The surface in play on the endoribonuclease YbeY (a bacterial enzyme involved in ribosomal RNA maturation) has two characters: a patch lined with acidic side chains, and beside it a greasy loop. The binder is an 80-residue minibinder, and everything here about structure or binding comes from computation, with no experiment behind it.

Target sequence: MSKVTVDLQMAFDGTGVPSKTLFEAWAEAAWQGENPTEVTIRIVDNDESRELNHQYRGKDKPTNVLSFPFEAPAGITVPLAGDLVICAPVVEQEAREQNKDAVAHWAHMVVHGMLHLQGYDHIEVNEAEVMEALEIRLLAQLGFANPYEAEETEPDS

Starting binder sequence: QRRRRRRRRFLRSMFEKLKRYLEELIKNGAKLSPETKEYLRYALDFAEAELDAILDSGEFSIKDVKEIMRFILEAVAENL

The predicted pose of the binder on its target:
Amino acid sequence: MSKVTVDLQMAFDGTGVPSKTLFEAWAEAAWQGENPTEVTIRIVDNDESRELNHQYRGKDKPTNVLSFPFEAPAGITVPLAGDLVICAPVVEQEAREQNKDAVAHWAHMVVHGMLHLQGYDHIEVNEAEVMEALEIRLLAQLGFANPYEAEETEPDS
Amino acid sequence: QRRRRRRRRFLRSMFEKLKRYLEELIKNGAKLSPETKEYLRYALDFAEAELDAILDSGEFSIKDVKEIMRFILEAVAENL
Repeated sequence: MSKVTVDLQMAFDGTGVPSKTLFEAWAEAAWQGENPTEVTIRIVDNDESRELNHQYRGKDKPTNVLSFPFEAPAGITVPLAGDLVICAPVVEQEAREQNKDAVAHWAHMVVHGMLHLQGYDHIEVNEAEVMEALEIRLLAQLGFANPYEAEETEPDS
Repeated sequence: QRRRRRRRRFLRSMFEKLKRYLEELIKNGAKLSPETKEYLRYALDFAEAELDAILDSGEFSIKDVKEIMRFILEAVAENL
């Protein structure tokens, strides 16, 4: 039985967004909790990403993924991990610029966002190393190469 | 207008998910007196009315919505 329910919200009119089934698999793989949960994954354009990023983080530009963790006080359990807002144009542009497979980059964004919802952070160097190591392991379990080392690097090919 | 409607729907969906779980917790709280259940339902209705007012104002942020959600969560947690 799946532990993660995904509410996929399509607020982007373009093409190239992975299927709901893929989002479900990626979110399930990244969920470290013992109990079932629900996550919203909202797919947006540059305008909505920019506005949310500005309102939430003070940065007036679109970004690849925003994580809005759900925070509950002690004594209550609410099976809501939170919300991920993923900007499809930014993800696709980053994949092209970094010479990455688009589906792999989408998977990385979901895994990355899910870890943020669970309290992982990459502000300090030690925290970043822990989070990145976990991302690498989870993506490998999903069949993806290490996203922090270019797959397409060919020193001898 | 279109962006405002999209953000309104997104932010409302956050609250709606929380509302559904809190209604179930209140309903199933065997230790809660009928008076406490009624108080918490009123608090939840009040939180929803505040949400509606904020979303209808046209000047809303995700921080505003999270503050409303935090208020009702704390009220419920204090009475479980």

On the target, the acidic patch includes D7, D13, E38, D45, D47, E48 and E51. The greasy loop runs from F70 to L80, with P73, I76 and V78 prominent. The binder covers both mainly with helix 1 and helix 3. Arginines near the start of helix 1 (R2, R3, R6, R7) pair with the acids, F10 sits over R42, D83 and V85, and K17 reaches D7, E38, T40 and L80. Further on, binder residues L18, Y21, L25, M69, L73, V76, A77 and L80 cover the greasy loop. The starting design is the first incumbent.

## Mutant 1: K66Y

This swap sits on helix 3, facing target residues F68 and P69. It is predicted to destabilize the complex by a large margin, so the incumbent stays. K66 uses its side chain to hydrogen-bond the backbone of P69. Y66 bonds to the backbone of F68 instead and lies against that residue. Elsewhere, R6 loses its salt bridge with D45 and R7 its packing on E51. A bulky ring in place of a slim, charged chain may disturb the fit, though the local contacts alone don't account for so large a drop.

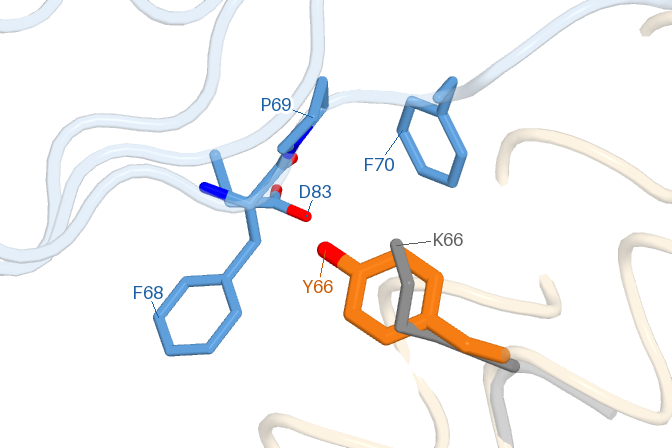
Close-up of K66Y, with the old side chain in gray, the new one in orange and target residues F68, P69, F70 and D83 in blue. In every panel, a dashed line is a polar contact in that particular model; the text goes by what most predictions agree on, which may be fewer bonds.

## Mutant 2: F10Y

F10 is on helix 1, against R42, D83 and V85 of the target. Changing it to tyrosine is predicted to leave stability about where it was, and the incumbent stays. Y10 keeps R42 and D83 and adds a hydrogen bond to D83, but gives up V85, while R6 loses its contacts with R42 and D45. The new polar contact possibly offsets what goes missing.

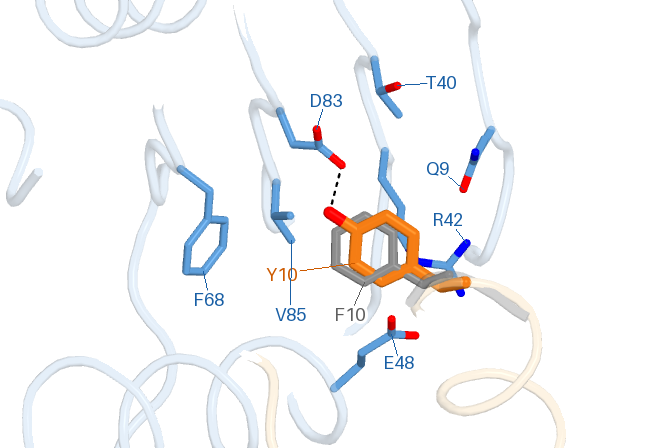
Close-up of F10Y, with target residues Q9, T40, R42, E48, F68, D83 and V85.

## Mutant 3: R6K and L18F

Both swaps are on helix 1, one over the acidic patch and one over the greasy loop. Together they are predicted to destabilize the complex, and the incumbent stays. R6 has a salt bridge with D45 and a backbone hydrogen bond to R42; K6 only grazes that area. F18 still covers F70 but no longer V78, and L25 loses I76. The larger ring may fit the loop less well than leucine, but the pair can't be separated here.

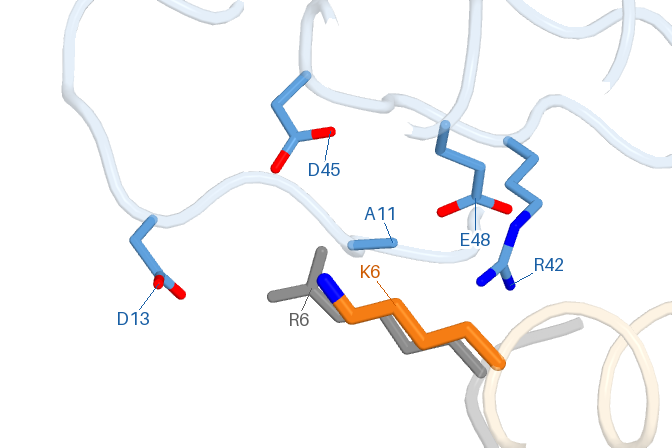
Close-up of R6K, with target residues A11, D13, R42, D45 and E48.

## Mutant 4: S13V and F60P

S13 lies mid-helix 1, hydrogen-bonded to target Q9; F60 is in a loop, lightly touching Q55. The double swap is predicted to destabilize the complex strongly, so the incumbent stays. V13 can't make a side-chain hydrogen bond and merely brushes D7 and Q9. P60 touches Q55 no more than F60 did. Losing the polar contact is a plausible part of the cost, but proline's rigidity could matter too, and nothing here isolates either.

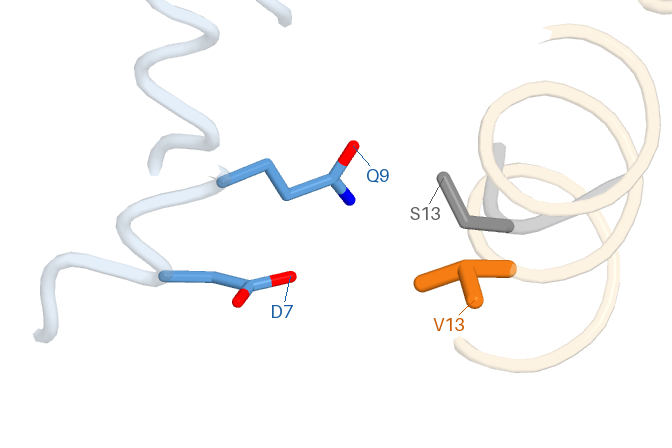
Close-up of S13V, with target residues D7 and Q9.

## Mutant 5: Y21D and L73H

These swaps touch the greasy loop from two sides: Y21 on helix 1 covers V78 and P79, and L73 on helix 3 covers F70 and P73. The mutant is predicted to destabilize the complex by a wide margin, and the incumbent stays. The model doesn't settle on a reliable placement for either new side chain, so there are no new contacts to read. Putting a charged and a polar group where greasy surface was covered is the likely problem, with the blame unassigned between them.

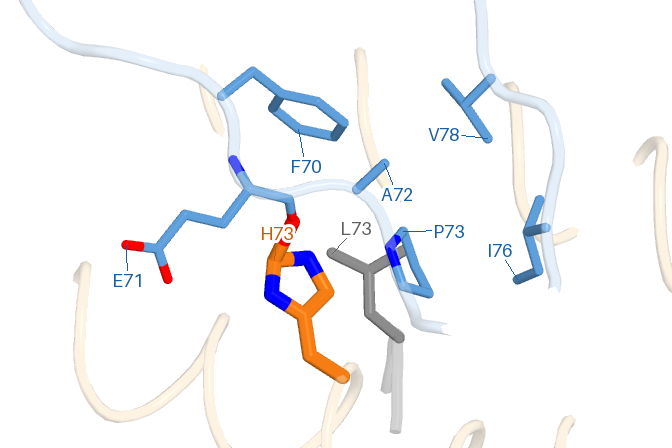
Close-up of L73H, with target residues F70, E71, A72, P73, I76 and V78.

## Mutant 6: R6K and K17E

K17 is a busy helix 1 residue: a salt bridge with D7, a hydrogen bond to T40, and packing on D7, E38 and L80. Swapped along with R6, it gives a mutant predicted to destabilize the complex greatly; the incumbent stays. Neither new side chain is placed with any certainty. Still, E17 carries a negative charge into the neighborhood of D7 and E38, where repulsion is to be expected.

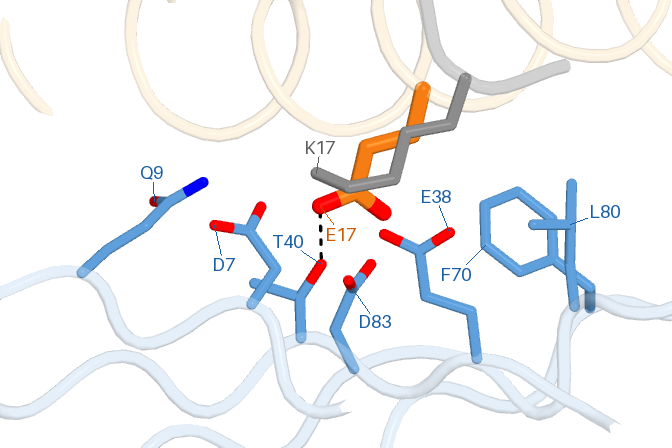
Close-up of K17E, with target residues D7, Q9, E38, T40, F70, L80 and D83.

## Mutant 7: R3K and K17P

Here K17 becomes proline, while R3, which pairs with D47, becomes lysine. The mutant is predicted to destabilize the complex, and the incumbent stays. P17 keeps only L80, losing the salt bridge and the hydrogen bond, and K3 holds no lasting contact. F10 also loses D83, and L25 loses I76. Proline has no charge to offer D7 and is a poor fit inside a helix, which probably hurts, though R3K may contribute.

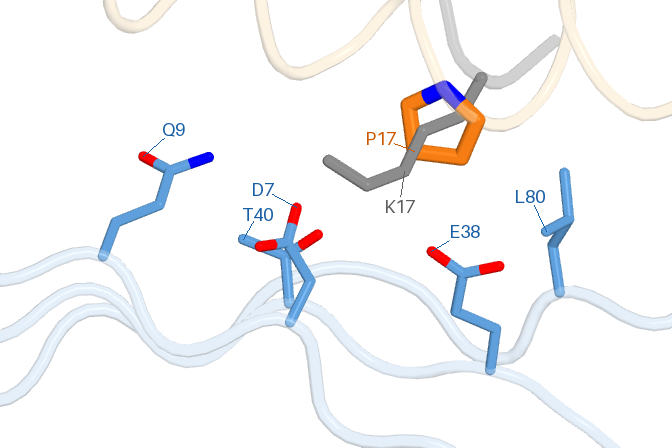
Close-up of K17P, with target residues D7, Q9, E38, T40 and L80.

## Mutant 8: L25I

L25 sits toward the end of helix 1, on target I76. This swap is predicted to stabilize the complex, and the mutant becomes the new incumbent. I25 makes the same contact with I76 as L25 did. The additions are far away, where R7 and F10 both now reach L52. The contacts don't really explain the gain; all they show is that a greasy side chain of equal size still suits I76.

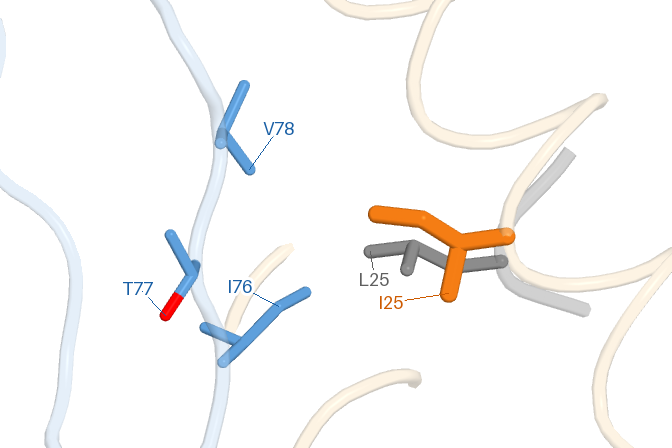
Close-up of L25I, with target residues I76, T77 and V78.

## Mutant 9: F10H

Position 10 again, this time with histidine. In the incumbent, F10 covers R42, L52, F68, D83 and V85. The swap is predicted to destabilize the complex severely, so the incumbent stays. H10 hydrogen-bonds D83 but otherwise keeps only R42, and R3 loses its packing on D47. A smaller, more polar ring seems unable to replace the greasy coverage, even with a hydrogen bond in return.

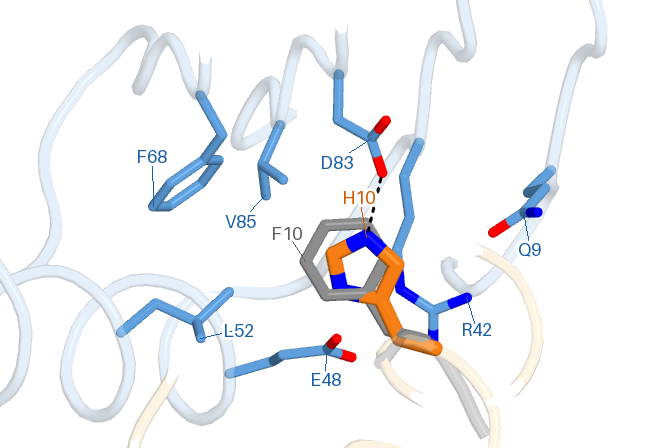
Close-up of F10H, with target residues Q9, R42, E48, L52, F68, D83 and V85.

## Mutant 10: R3S

R3 has a salt bridge with D47, and serine gives it up. Even so, the mutant is predicted to stabilize the complex, and it takes over as the incumbent. S3 just skims D47, E48 and E51. The contacts alone would suggest the opposite result. One possible reading is that, with so many arginines crowded around it, R3 is dispensable.

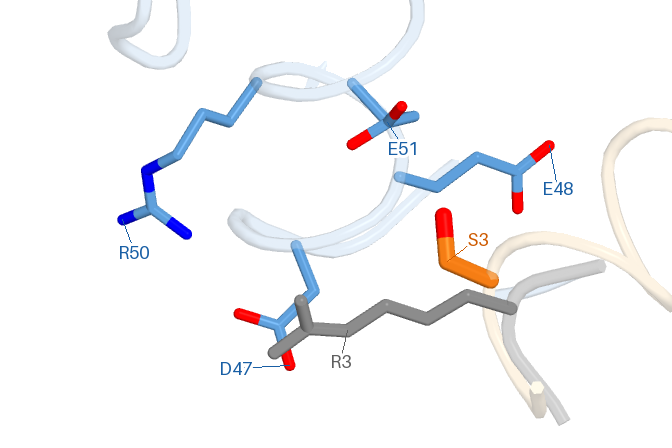
Close-up of R3S, with target residues D47, E48, R50 and E51.

## Mutant 11: R7I and F10W

Two helix 1 neighbors change together: R7, which has a salt bridge with E51 and also covers L52, and F10. The pair is predicted to stabilize the complex, making this mutant the incumbent. I7 loses the salt bridge but lies against E48, E51 and L52. W10 keeps every contact of F10 and adds a hydrogen bond to D83. R4 now forms a salt bridge with E51, and S3 packs on D47 and E48. Tryptophan's large aromatic surface plus a polar group looks well suited here, but the two swaps aren't tested apart.

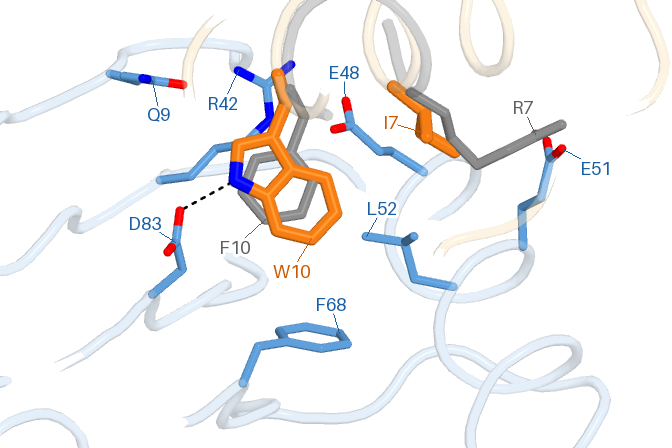
Close-up of R7I and F10W, with target residues Q9, R42, E48, E51, L52, F68 and D83.

## Mutant 12: R6K

This tests lysine at position 6 on its own. The effect on stability is predicted to be negligible, so the incumbent stays. R6 has salt bridges with D13 and D45 and also contacts A11. K6 gives up D13 and A11, keeps D45 and the backbone hydrogen bond to R42, and packs on E48. The positive charge is retained, which probably explains the small effect.

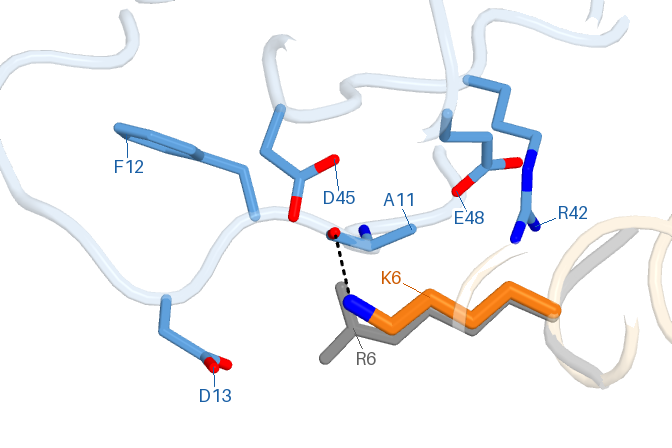
Close-up of R6K, with target residues A11, F12, D13, R42, D45 and E48.

## Mutant 13: L73M

L73, on helix 3, covers F70, P73 and I76. Methionine is predicted to neither stabilize nor destabilize the complex appreciably, and the incumbent stays. M73 holds F70 and P73 and trades I76 for A72, while binder residue L80 also loses I76. One greasy, flexible chain replaces another, so a near tie makes sense.

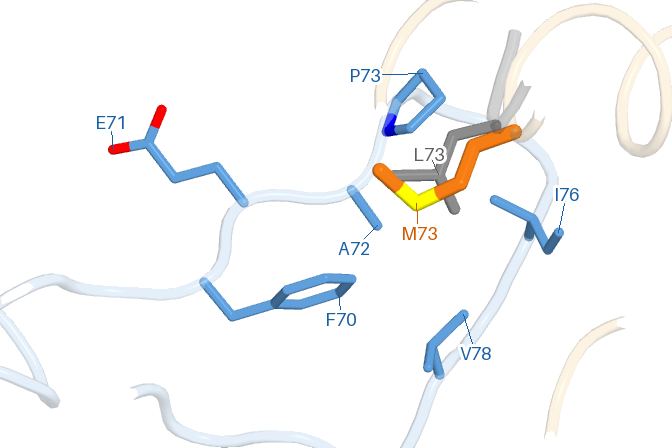
Close-up of L73M, with target residues F70, E71, A72, P73, I76 and V78.

## Mutant 14: R6K and E74Q

R6K returns, joined by a helix 3 swap next to target P73. Stability is predicted to be essentially unchanged; the incumbent stays. K6 has the same contacts as when tested alone, and Q74 packs on P73 just as E74 did. R20 loses a salt bridge with E38, at no evident cost. The charge on E74 has no listed partner on the target, so removing it plausibly matters little.

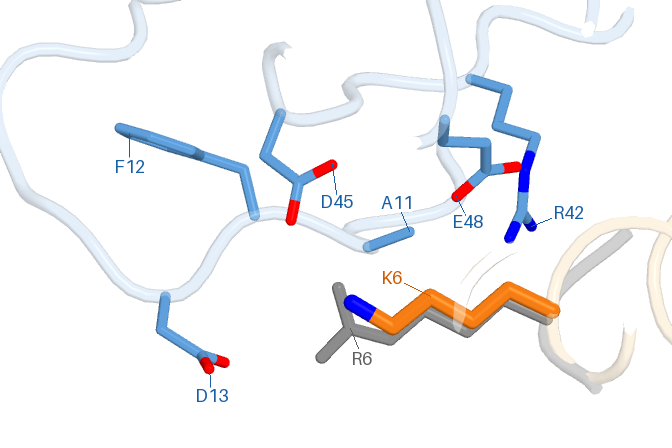
Close-up of R6K in the mutant that also carries E74Q, with target residues A11, F12, D13, R42, D45 and E48.

## Mutant 15: R6K and F60V

This time R6K comes with a swap in the loop near Q55. The complex is predicted to be about as stable as before, and the incumbent stays. K6 keeps D45 and R42, and V60 gains a backbone hydrogen bond to Q55 where F60 has only a light touch. F60 contributes little through its side chain, so a smaller one is apparently tolerated.

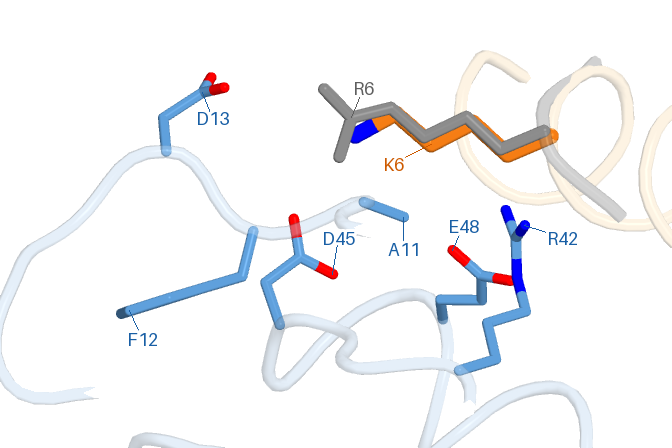
Close-up of R6K in the mutant that also carries F60V, with target residues A11, F12, D13, R42, D45 and E48.

## Mutant 16: R70N

R70 is on helix 3, at the margin near target E71. Swapping in asparagine is predicted to make no real difference to the complex, and the incumbent stays. Both side chains just skim E71. With so little contact to lose, a flat result is unsurprising.

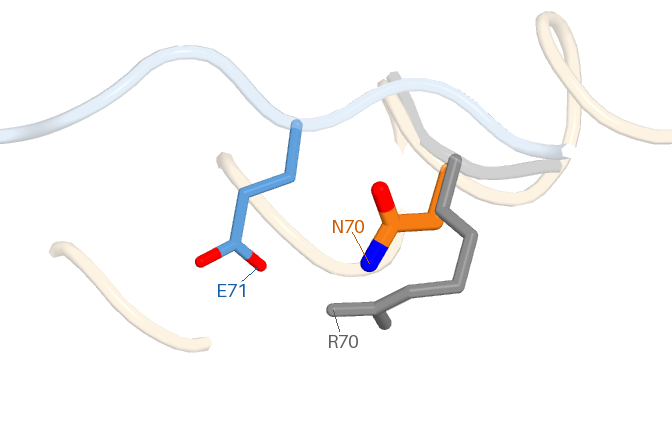
Close-up of R70N, with target residue E71.

## Mutant 17: R4M and I62L

R4 has a salt bridge with E51, and I62 on helix 3 covers L52 and F68. The double swap is predicted to have no clear effect on stability, so the incumbent stays. M4 still packs on E51 without the salt bridge. L62 keeps its backbone hydrogen bond to Q55 and its hold on F68, exchanging L52 for Y56. Leucine and isoleucine are alike in size and greasiness, which fits the result.

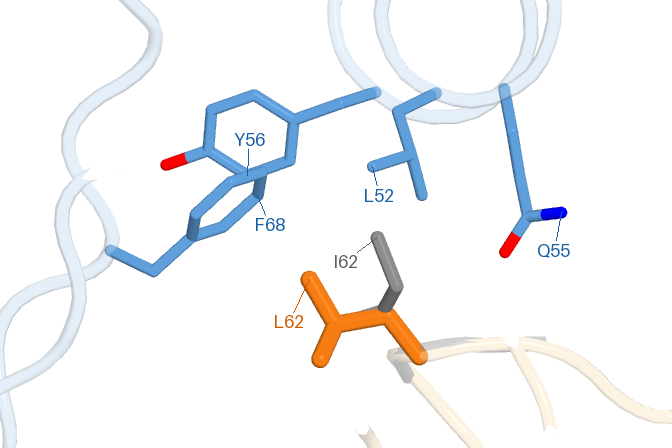
Close-up of I62L, with target residues L52, Q55, Y56 and F68.

## Mutant 18: R4M and L22F

R4M appears again, now with a swap at L22, which lightly touches I76. This mutant is predicted to destabilize the complex, and the incumbent stays. F22 finds no lasting contact. Nearby, Y21 loses E38 and L80 while gaining a hydrogen bond to the backbone of T77, and I25 comes off I76. Since R4M is tolerated alongside I62L, the bulkier ring at 22 is the likelier cause, though it is never tested alone.

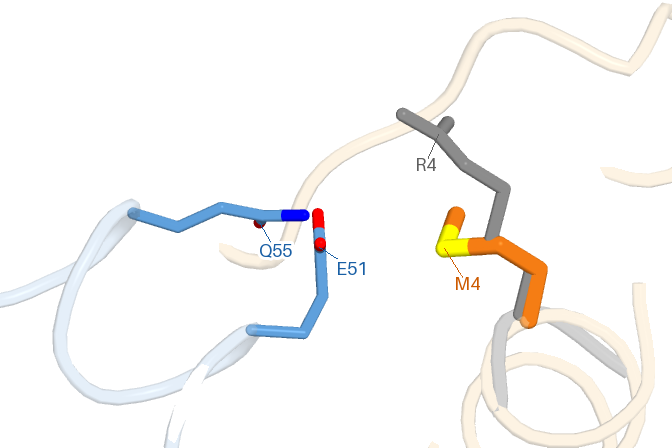
Close-up of R4M, with target residues E51 and Q55.

## The overall best

The best design is the one from mutant 11, carrying R3S, R7I, F10W and L25I. It is predicted to be far more stable in complex than the starting design.

Final binder sequence: QRSRRRIRRWLRSMFEKLKRYLEEIIKNGAKLSPETKEYLRYALDFAEAELDAILDSGEFSIKDVKEIMRFILEAVAENL

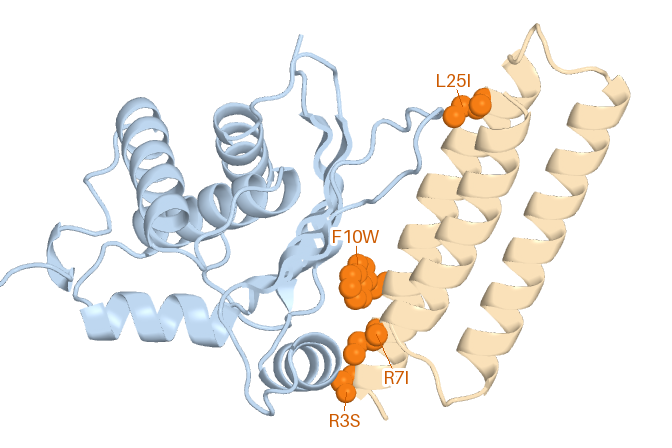
The whole final complex, with the target in pale blue, the binder in pale orange and the side chains that differ from the start as orange spheres.

## What this target wants from a binder

The predictions favor a broad aromatic at position 10, over R42, L52, F68, D83 and V85. Phenylalanine and tyrosine come out level, histidine is much worse, and tryptophan appears in the best design, though it arrives with R7I.

At position 17, keep lysine near D7, E38 and T40. Glutamate and proline both go with losses, each in a double swap. Elsewhere on the acidic patch, positive charge helps but not every arginine is needed: position 6 accepts lysine in the later background, serine is favored at 3, and isoleucine at 7 is compatible with the best design.

Against F70, P73, I76 and V78, the predictions favor greasy side chains that fit. Leucine or methionine serves at 73, and isoleucine is preferred at 25. Avoid polar or charged replacements at 21 and 73, and be wary of extra bulk at 18 and 22, remembering that those warnings come from paired swaps. Keep K66, since tyrosine there is heavily penalized, and probably S13, whose hydrogen bond to Q9 disappears in a poor double mutant. The margins, such as positions 70 and 74, seem to offer little either way.